Nanobody designs against a HalOD1 output domain

The target is a HalOD1 output domain-containing protein from Halomicrobium: MTDGHQSVASTVSPPDDPTLEYEREAEEPLVDAVVAAVGDATGTSVTDLQPLYSAVDPDALEALVESGGDVAIAFEYGSRRVVVDGERSVTVY

The starting nanobody is: DVQLVESGGGLVQPGGSLRLSCAASESTVRLFLMAWYRQGPGEQRELVAVIRDDGKAEYADSVKGRFTISRDNAKNMVYLLMSNLRPEDTAVYYCNRLNRTPWGQGTQVTVSS

Predicted structure:
Amino acid sequence: MTDGHQSVASTVSPPDDPTLEYEREAEEPLVDAVVAAVGDATGTSVTDLQPLYSAVDPDALEALVESGGDVAIAFEYGSRRVVVDGERSVTVY
Amino acid sequence: DVQLVESGGGLVQPGGSLRLSCAASESTVRLFLMAWYRQGPGEQRELVAVIRDDGKAEYADSVKGRFTISRDNAKNMVYLLMSNLRPEDTAVYYCNRLNRTPWGQGTQVTVSS
Repeated sequence: MTDGHQSVASTVSPPDDPTLEYEREAEEPLVDAVVAAVGDATGTSVTDLQPLYSAVDPDALEALVESGGDVAIAFEYGSRRVVVDGERSVTVY
Repeated sequence: DVQLVESGGGLVQPGGSLRLSCAASESTVRLFLMAWYRQGPGEQRELVAVIRDDGKAEYADSVKGRFTISRDNAKNMVYLLMSNLRPEDTAVYYCNRLNRTPWGQGTQVTVSS
């Protein structure tokens, strides 16, 4: 008898535990929030981080999030995995 | 669309000081991390200083203790006070929102004995 657990084993990709979760303020630019969050998560001065444009096109990132869809975008920046969604969340792993 | 105009560059002797200014066309500039970059002859553009929207400032190691970035949100201005200038500080200096394009014309700083 199968129990009520019809699992498809959860296929959630297992990111490691996040180092930092940050909710953007309503008018806070996304690119700035990402750079600041990675700096804070790594203890690194923003001036010592690689330029964000070497990891992702900042204008394209903002345009995708502003499109208003349910969008989650993951990329590597500052030797960390960053996940951004349209709910004003920036997560650094 | 925010437009940014750099000014205040010039010719200065080693050990001298200059204050660069960056005038923004819109008050929305206050929402951004603002930065000064520089590009020396034959070099890549490099980030020199950043000021966060809350006023926290951060600097490249090459200018720490010599340069001070500041902002005046009431006037839509960003400044870079450069002290104890060295010949290697010779560059075109650009103001911009951090990690954004396009670039303005910049302002030339030449440190020459």

The site on the target combines a helix carrying Val31, Asp32, Val35, Ala36 and Asp40, the stretch from Thr44 to Leu52, and nearby residues including Glu27, Pro29, Pro58, Glu62 and Tyr77. Numbering is sequential along each chain, without an antibody scheme. All structures and effects on binding are a model's plausible estimates, and none is measured.

Every mutation is in the nanobody. Each design is built from and compared with the parent sequence, the best so far.

Design 1. E58G+N99S decreases predicted affinity. In the parent sequence, the binder's CDR2 Glu58 lies against target Ser45 and Val46 and hydrogen-bonds to the Val46 backbone, while CDR3 Asn99 only grazes the target. The variant has no reliable pose. Glycine cannot make that side-chain bond, but either mutation could be responsible.

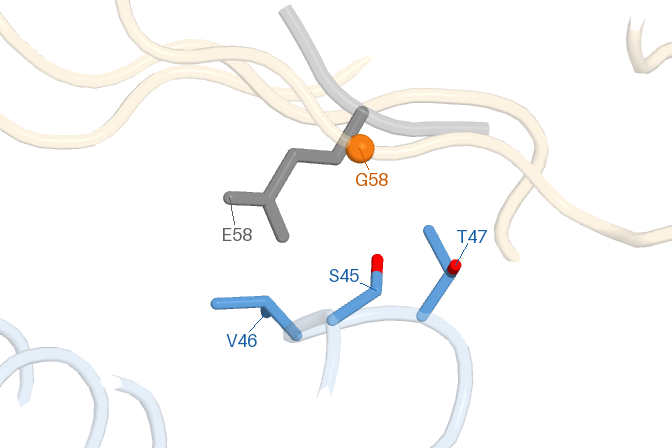
E58G near target Ser45, Val46 and Thr47, with the old side chain in gray, the new in orange and target residues in blue. These views use one predicted model apiece and draw its polar contacts as dashes; the discussion ignores those that don't recur across predictions.

Design 2. Y59F leaves predicted affinity essentially unchanged. This CDR2 residue bonds to target Thr47 through its backbone both before and after, which probably makes the tyrosine hydroxyl dispensable. Tyr59 stays in the parent sequence.

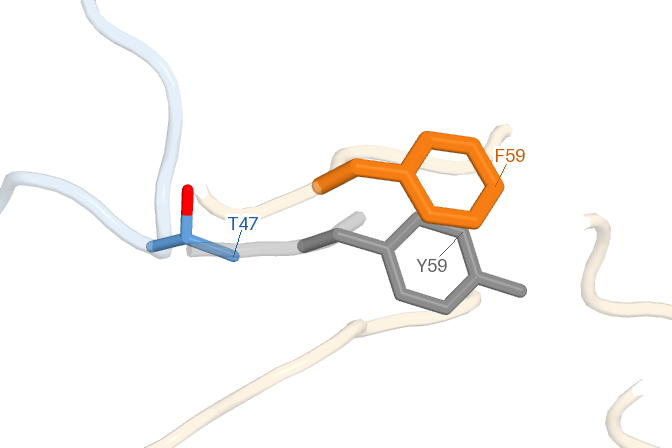
Y59F beside target Thr47.

Design 3. With N99K, predicted affinity decreases sharply. Asn99 sits at the edge of a mostly nonpolar patch formed by target Val35, Pro51, Leu52, Tyr53 and Pro58. The lysine variant cannot be placed with confidence, but a charged amine would plausibly be costly to bury there.

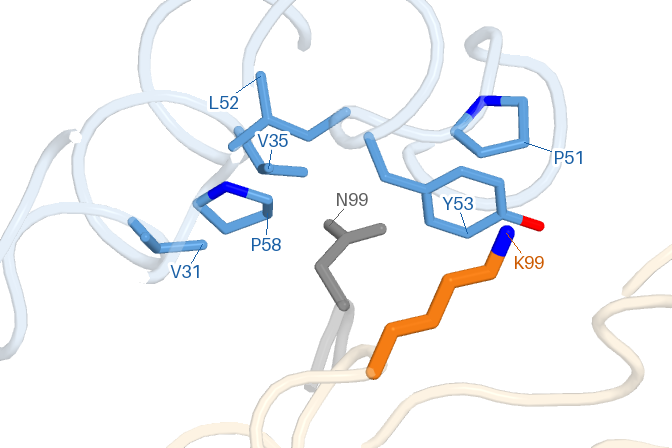
N99K laid onto the earlier design's pose, near target Val35, Pro51, Leu52 and Tyr53.

Design 4. Predicted affinity decreases with R100K. The binder's CDR3 Arg100 forms salt bridges with target Asp32 and Glu62, and the variant's pose is uncertain. Lysine keeps the charge, so arginine's broad guanidinium group may be what allows it to span both carboxylates.

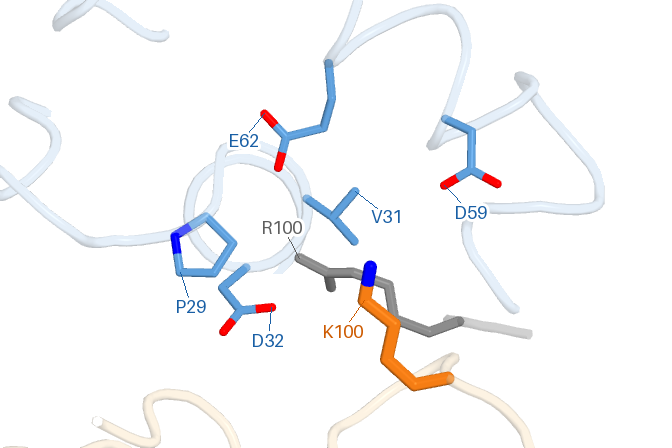
R100K with target Val31, Asp32 and Glu62.

Design 5. Y59F+R100S decreases predicted affinity. No dependable pose shows whether Phe59 keeps the backbone bond to target Thr47. Since Y59F alone is neutral, the likelier cause is Ser100, which is short and uncharged and cannot replace the two salt bridges.

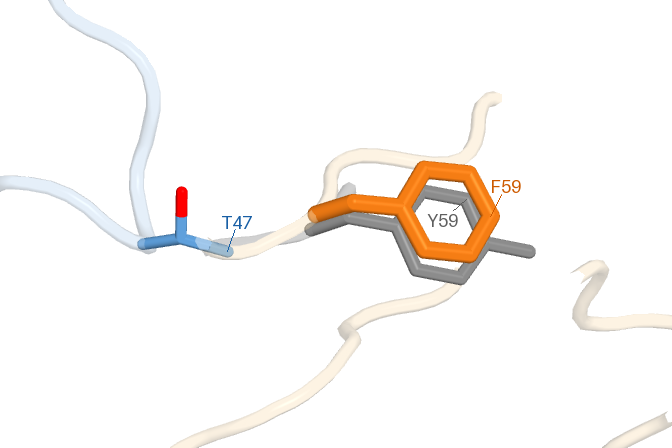
The Y59F mutation of this pair, beside target Thr47.

Design 6. F32L brings a large decrease in predicted affinity. The binder's CDR1 Phe32 rests on target Pro29, whereas the leucine variant has no well-defined placement. Aromatic faces stack well on proline rings, and a branched side chain may be a poor substitute.

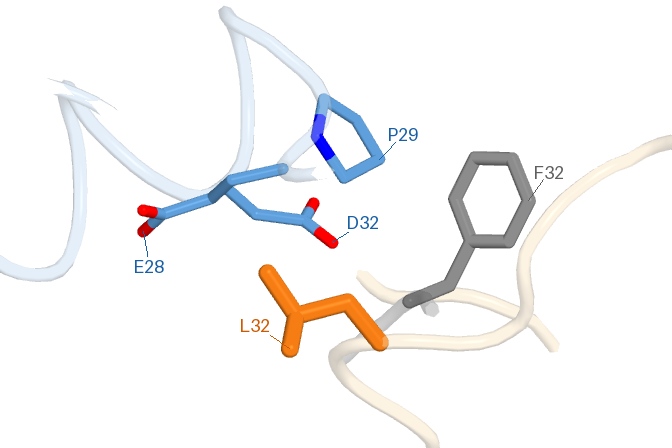
F32L near target Glu28, Pro29 and Asp32.

Design 7. For L33P+T101G, predicted affinity decreases, and the pose is unresolved. CDR1 Leu33 lies against target Asp32 and bonds to it through its backbone, while CDR3 Thr101 has no steady contact. Proline lacks a backbone NH and glycine could loosen the loop, so either may contribute.

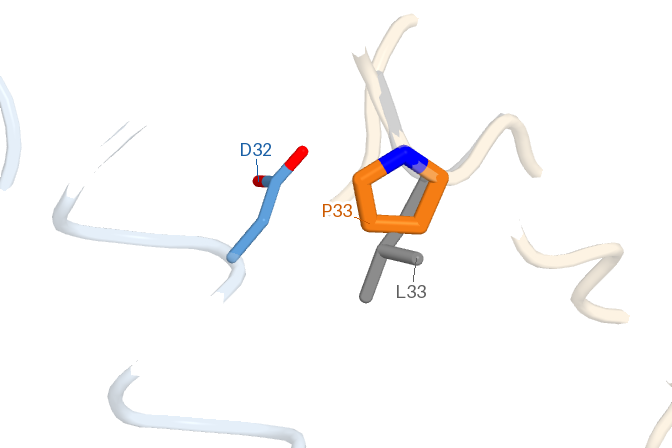
L33P laid onto the earlier design's pose, beside target Asp32.

Design 8. L98A decreases predicted affinity substantially. The binder's CDR3 Leu98 makes a hydrophobic contact with target Val35. The variant's binding mode is unclear, but alanine is probably too short to cover that valine.

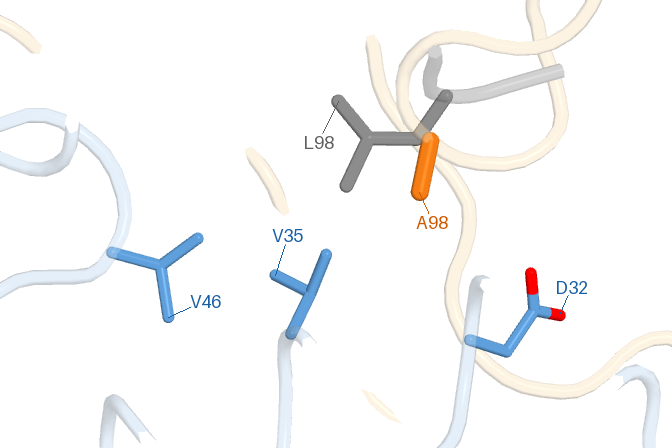
L98A with target Asp32, Val35 and Val46.

Design 9. Predicted affinity increases with F32Y. The binder's Tyr32 rests on target Pro29 as phenylalanine does, consistent with a preference for an aromatic ring. The contacts do not explain what the hydroxyl adds. This design becomes the parent sequence.

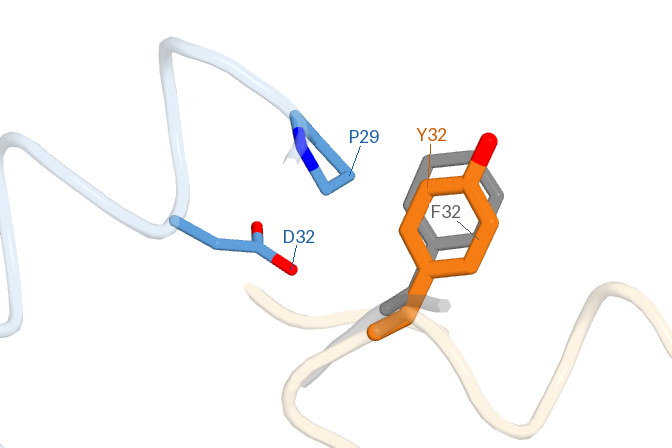
F32Y with target Pro29 and Asp32.

Design 10. N99L produces a steep decrease in predicted affinity. In the current parent sequence, the binder's Asn99 touches target Leu52 and hydrogen-bonds to its backbone. Leucine cannot make that bond and yields no trustworthy pose, suggesting that hydrophobicity alone is not enough here.

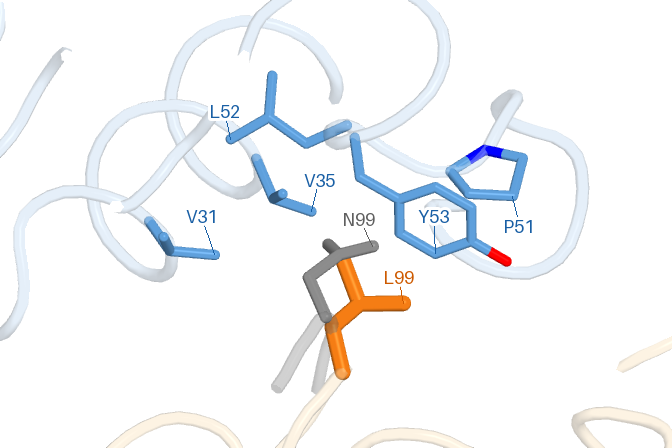
N99L near target Val35, Pro51, Leu52 and Tyr53.

Design 11. V50S decreases predicted affinity. The binder's CDR2 Val50 sits against target Val46 and Thr47, which serine only brushes. Elsewhere, binder Arg30 gains a salt bridge with target Glu27, and binder Glu58 loses a hydrogen bond that it makes to target Ser45 in this parent sequence. Poorer nonpolar packing plausibly outweighs the new ion pair.

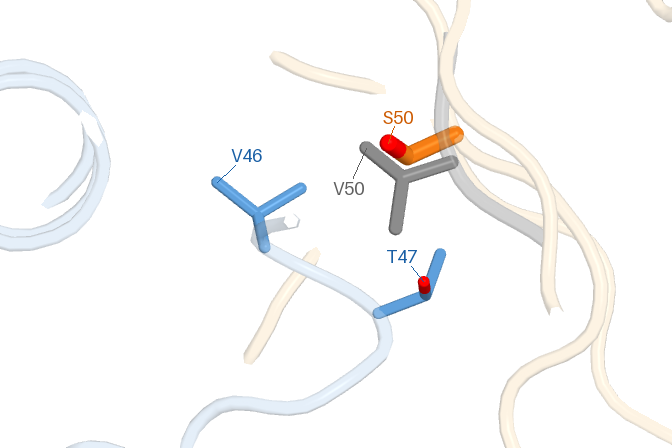
V50S beside target Val46 and Thr47.

Design 12. With N99Y, predicted affinity increases greatly. The binder gives up asparagine's bond to the target Leu52 backbone, and Glu58 again loses its bond to target Ser45, but Tyr99 spreads across target Val35, Pro51, Leu52 and Tyr53. A broad, flat ring seems to cover this patch in a way that leucine cannot. Tyr99 joins Tyr32 in the parent sequence.

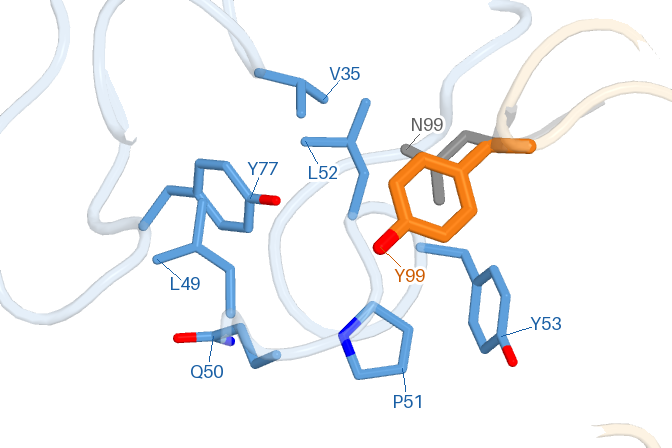
N99Y among target Val35, Pro51, Leu52 and Tyr53.

Design 13. L33F+D53S increases predicted affinity. The binder's Phe33 keeps the backbone bond and packing with target Asp32, and touches Ala36 where leucine touches Val35. In CDR2, Asp53 lies near target Glu25, a like charge, whereas Ser53 has no steady contact. Better helix packing, relief of repulsion or both could explain the gain. Both mutations are carried forward.

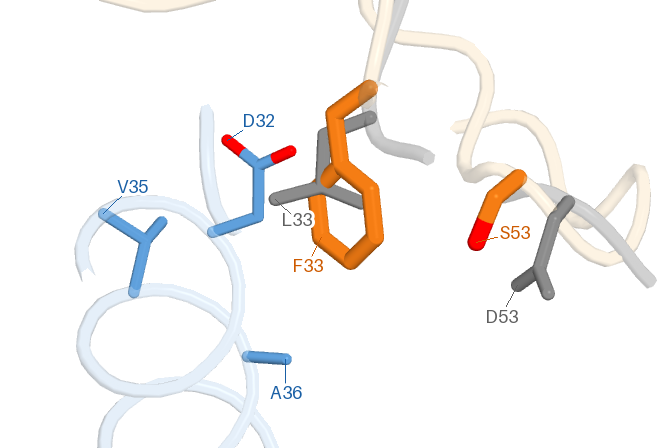
L33F+D53S, with target Asp32, Val35 and Ala36.

Design 14. Predicted affinity decreases strongly with V50Y. The binder's Tyr50 still meets target Val46 but loses valine's contact with Thr47. Taken with V50S, this suggests a snug space that serine underfills and tyrosine crowds.

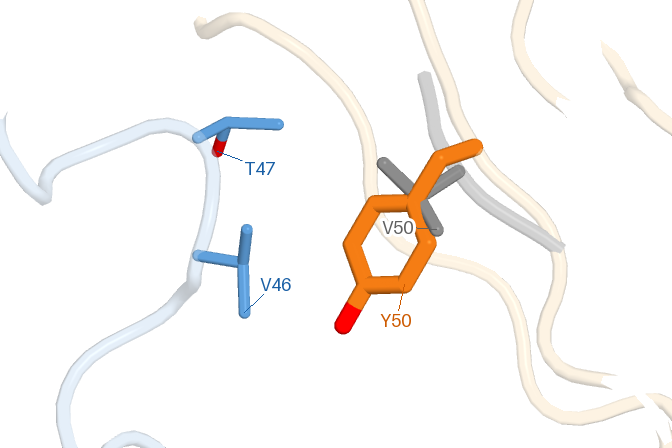
V50Y beside target Val46 and Thr47.

Design 15. Y59L+Y99K gives a large decrease in predicted affinity. The binder's Leu59 loses the backbone bond to target Thr47 and only skims it and Ser45. Lys99 retains target Val35 but loses the ring's contacts with Pro51 and Leu52. Two parts of the interface suffer, and their shares cannot be separated.

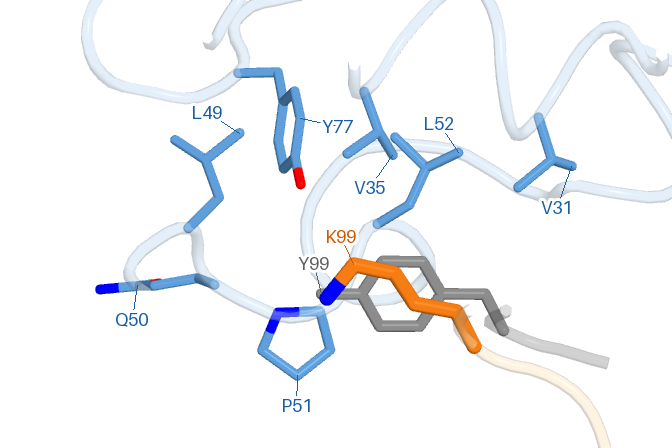
The Y99K mutation of this pair, near target Val35, Pro51 and Leu52.

Design 16. With Y32F+Y99D, predicted affinity decreases. The binder's Phe32 stays on target Pro29 but reverses an earlier favorable mutation. Asp99 touches target Pro51 and bonds to the Leu52 backbone, without tyrosine's packing against Val35 and Leu52. Binder Asp61 also no longer sits close to the like charge of target Asp48, yet this does not rescue the design. Both mutations may contribute.

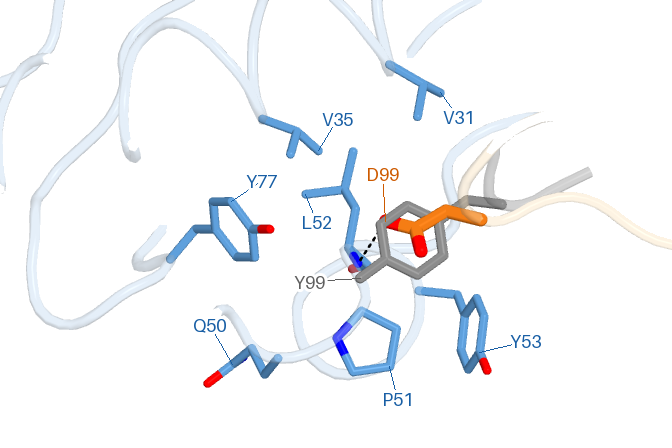
The Y99D mutation of this pair, near target Val35, Pro51 and Leu52.

Design 17. Y99R decreases predicted affinity severely. The binder's Tyr99 covers target Val35, Pro51 and Leu52, while the arginine variant has no settled pose. As with lysine, a long cation appears ill suited to this nonpolar patch, even on an acidic target.

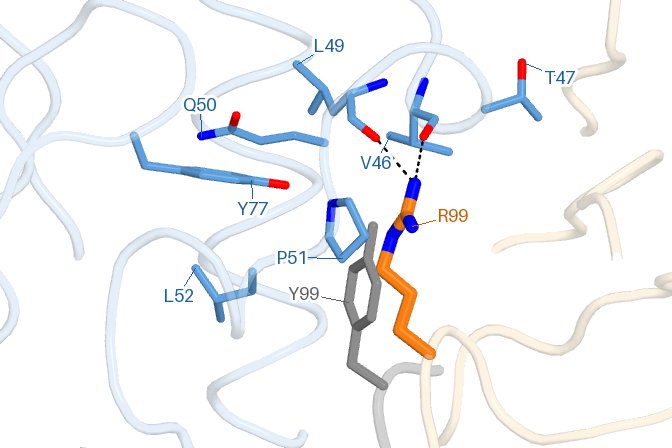
Y99R near target Pro51, Leu52 and Tyr77.

The best overall is design 13, which carries F32Y+L33F+D53S+N99Y. Its modelled interface is confident, and its predicted affinity is far above that of the starting nanobody.

Its sequence is: DVQLVESGGGLVQPGGSLRLSCAASESTVRLYFMAWYRQGPGEQRELVAVIRSDGKAEYADSVKGRFTISRDNAKNMVYLLMSNLRPEDTAVYYCNRLYRTPWGQGTQVTVSS

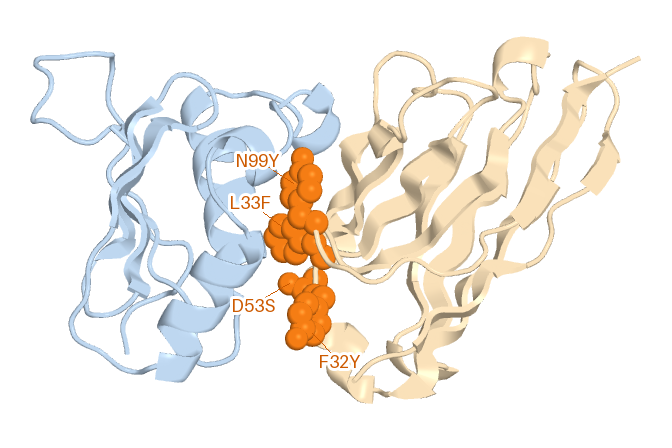
The final complex, with the target pale blue, the binder pale orange and side chains that differ from the start as orange spheres.

For this target, the predictions favor aromatic and nonpolar packing, with positive charge placed where it meets carboxylates. In CDR3, they favor Tyr99 over target Val35, Pro51 and Leu52, a full-sized hydrophobe such as Leu98 against Val35, and Arg100 between Asp32 and Glu62. In CDR1, they favor an aromatic at 32, preferably tyrosine, on target Pro29. Phe33 against the target helix and a neutral Ser53 are favored as a pair.

In CDR2, the compact Val50 suits target Val46 and Thr47, and either tyrosine or phenylalanine at 59 preserves the backbone bond to Thr47. The modelled interface also includes binder Glu58 bonding to the target Val46 backbone and binder Arg52 pairing with target Asp40, though neither is tested alone.

The predictions argue against lysine, arginine or leucine at binder position 99, leucine at 32, alanine at 98, serine or tyrosine at 50, and lysine or serine at 100. Gly58, Pro33, Leu59 and Asp99 also warrant caution, although each appears only alongside a second mutation.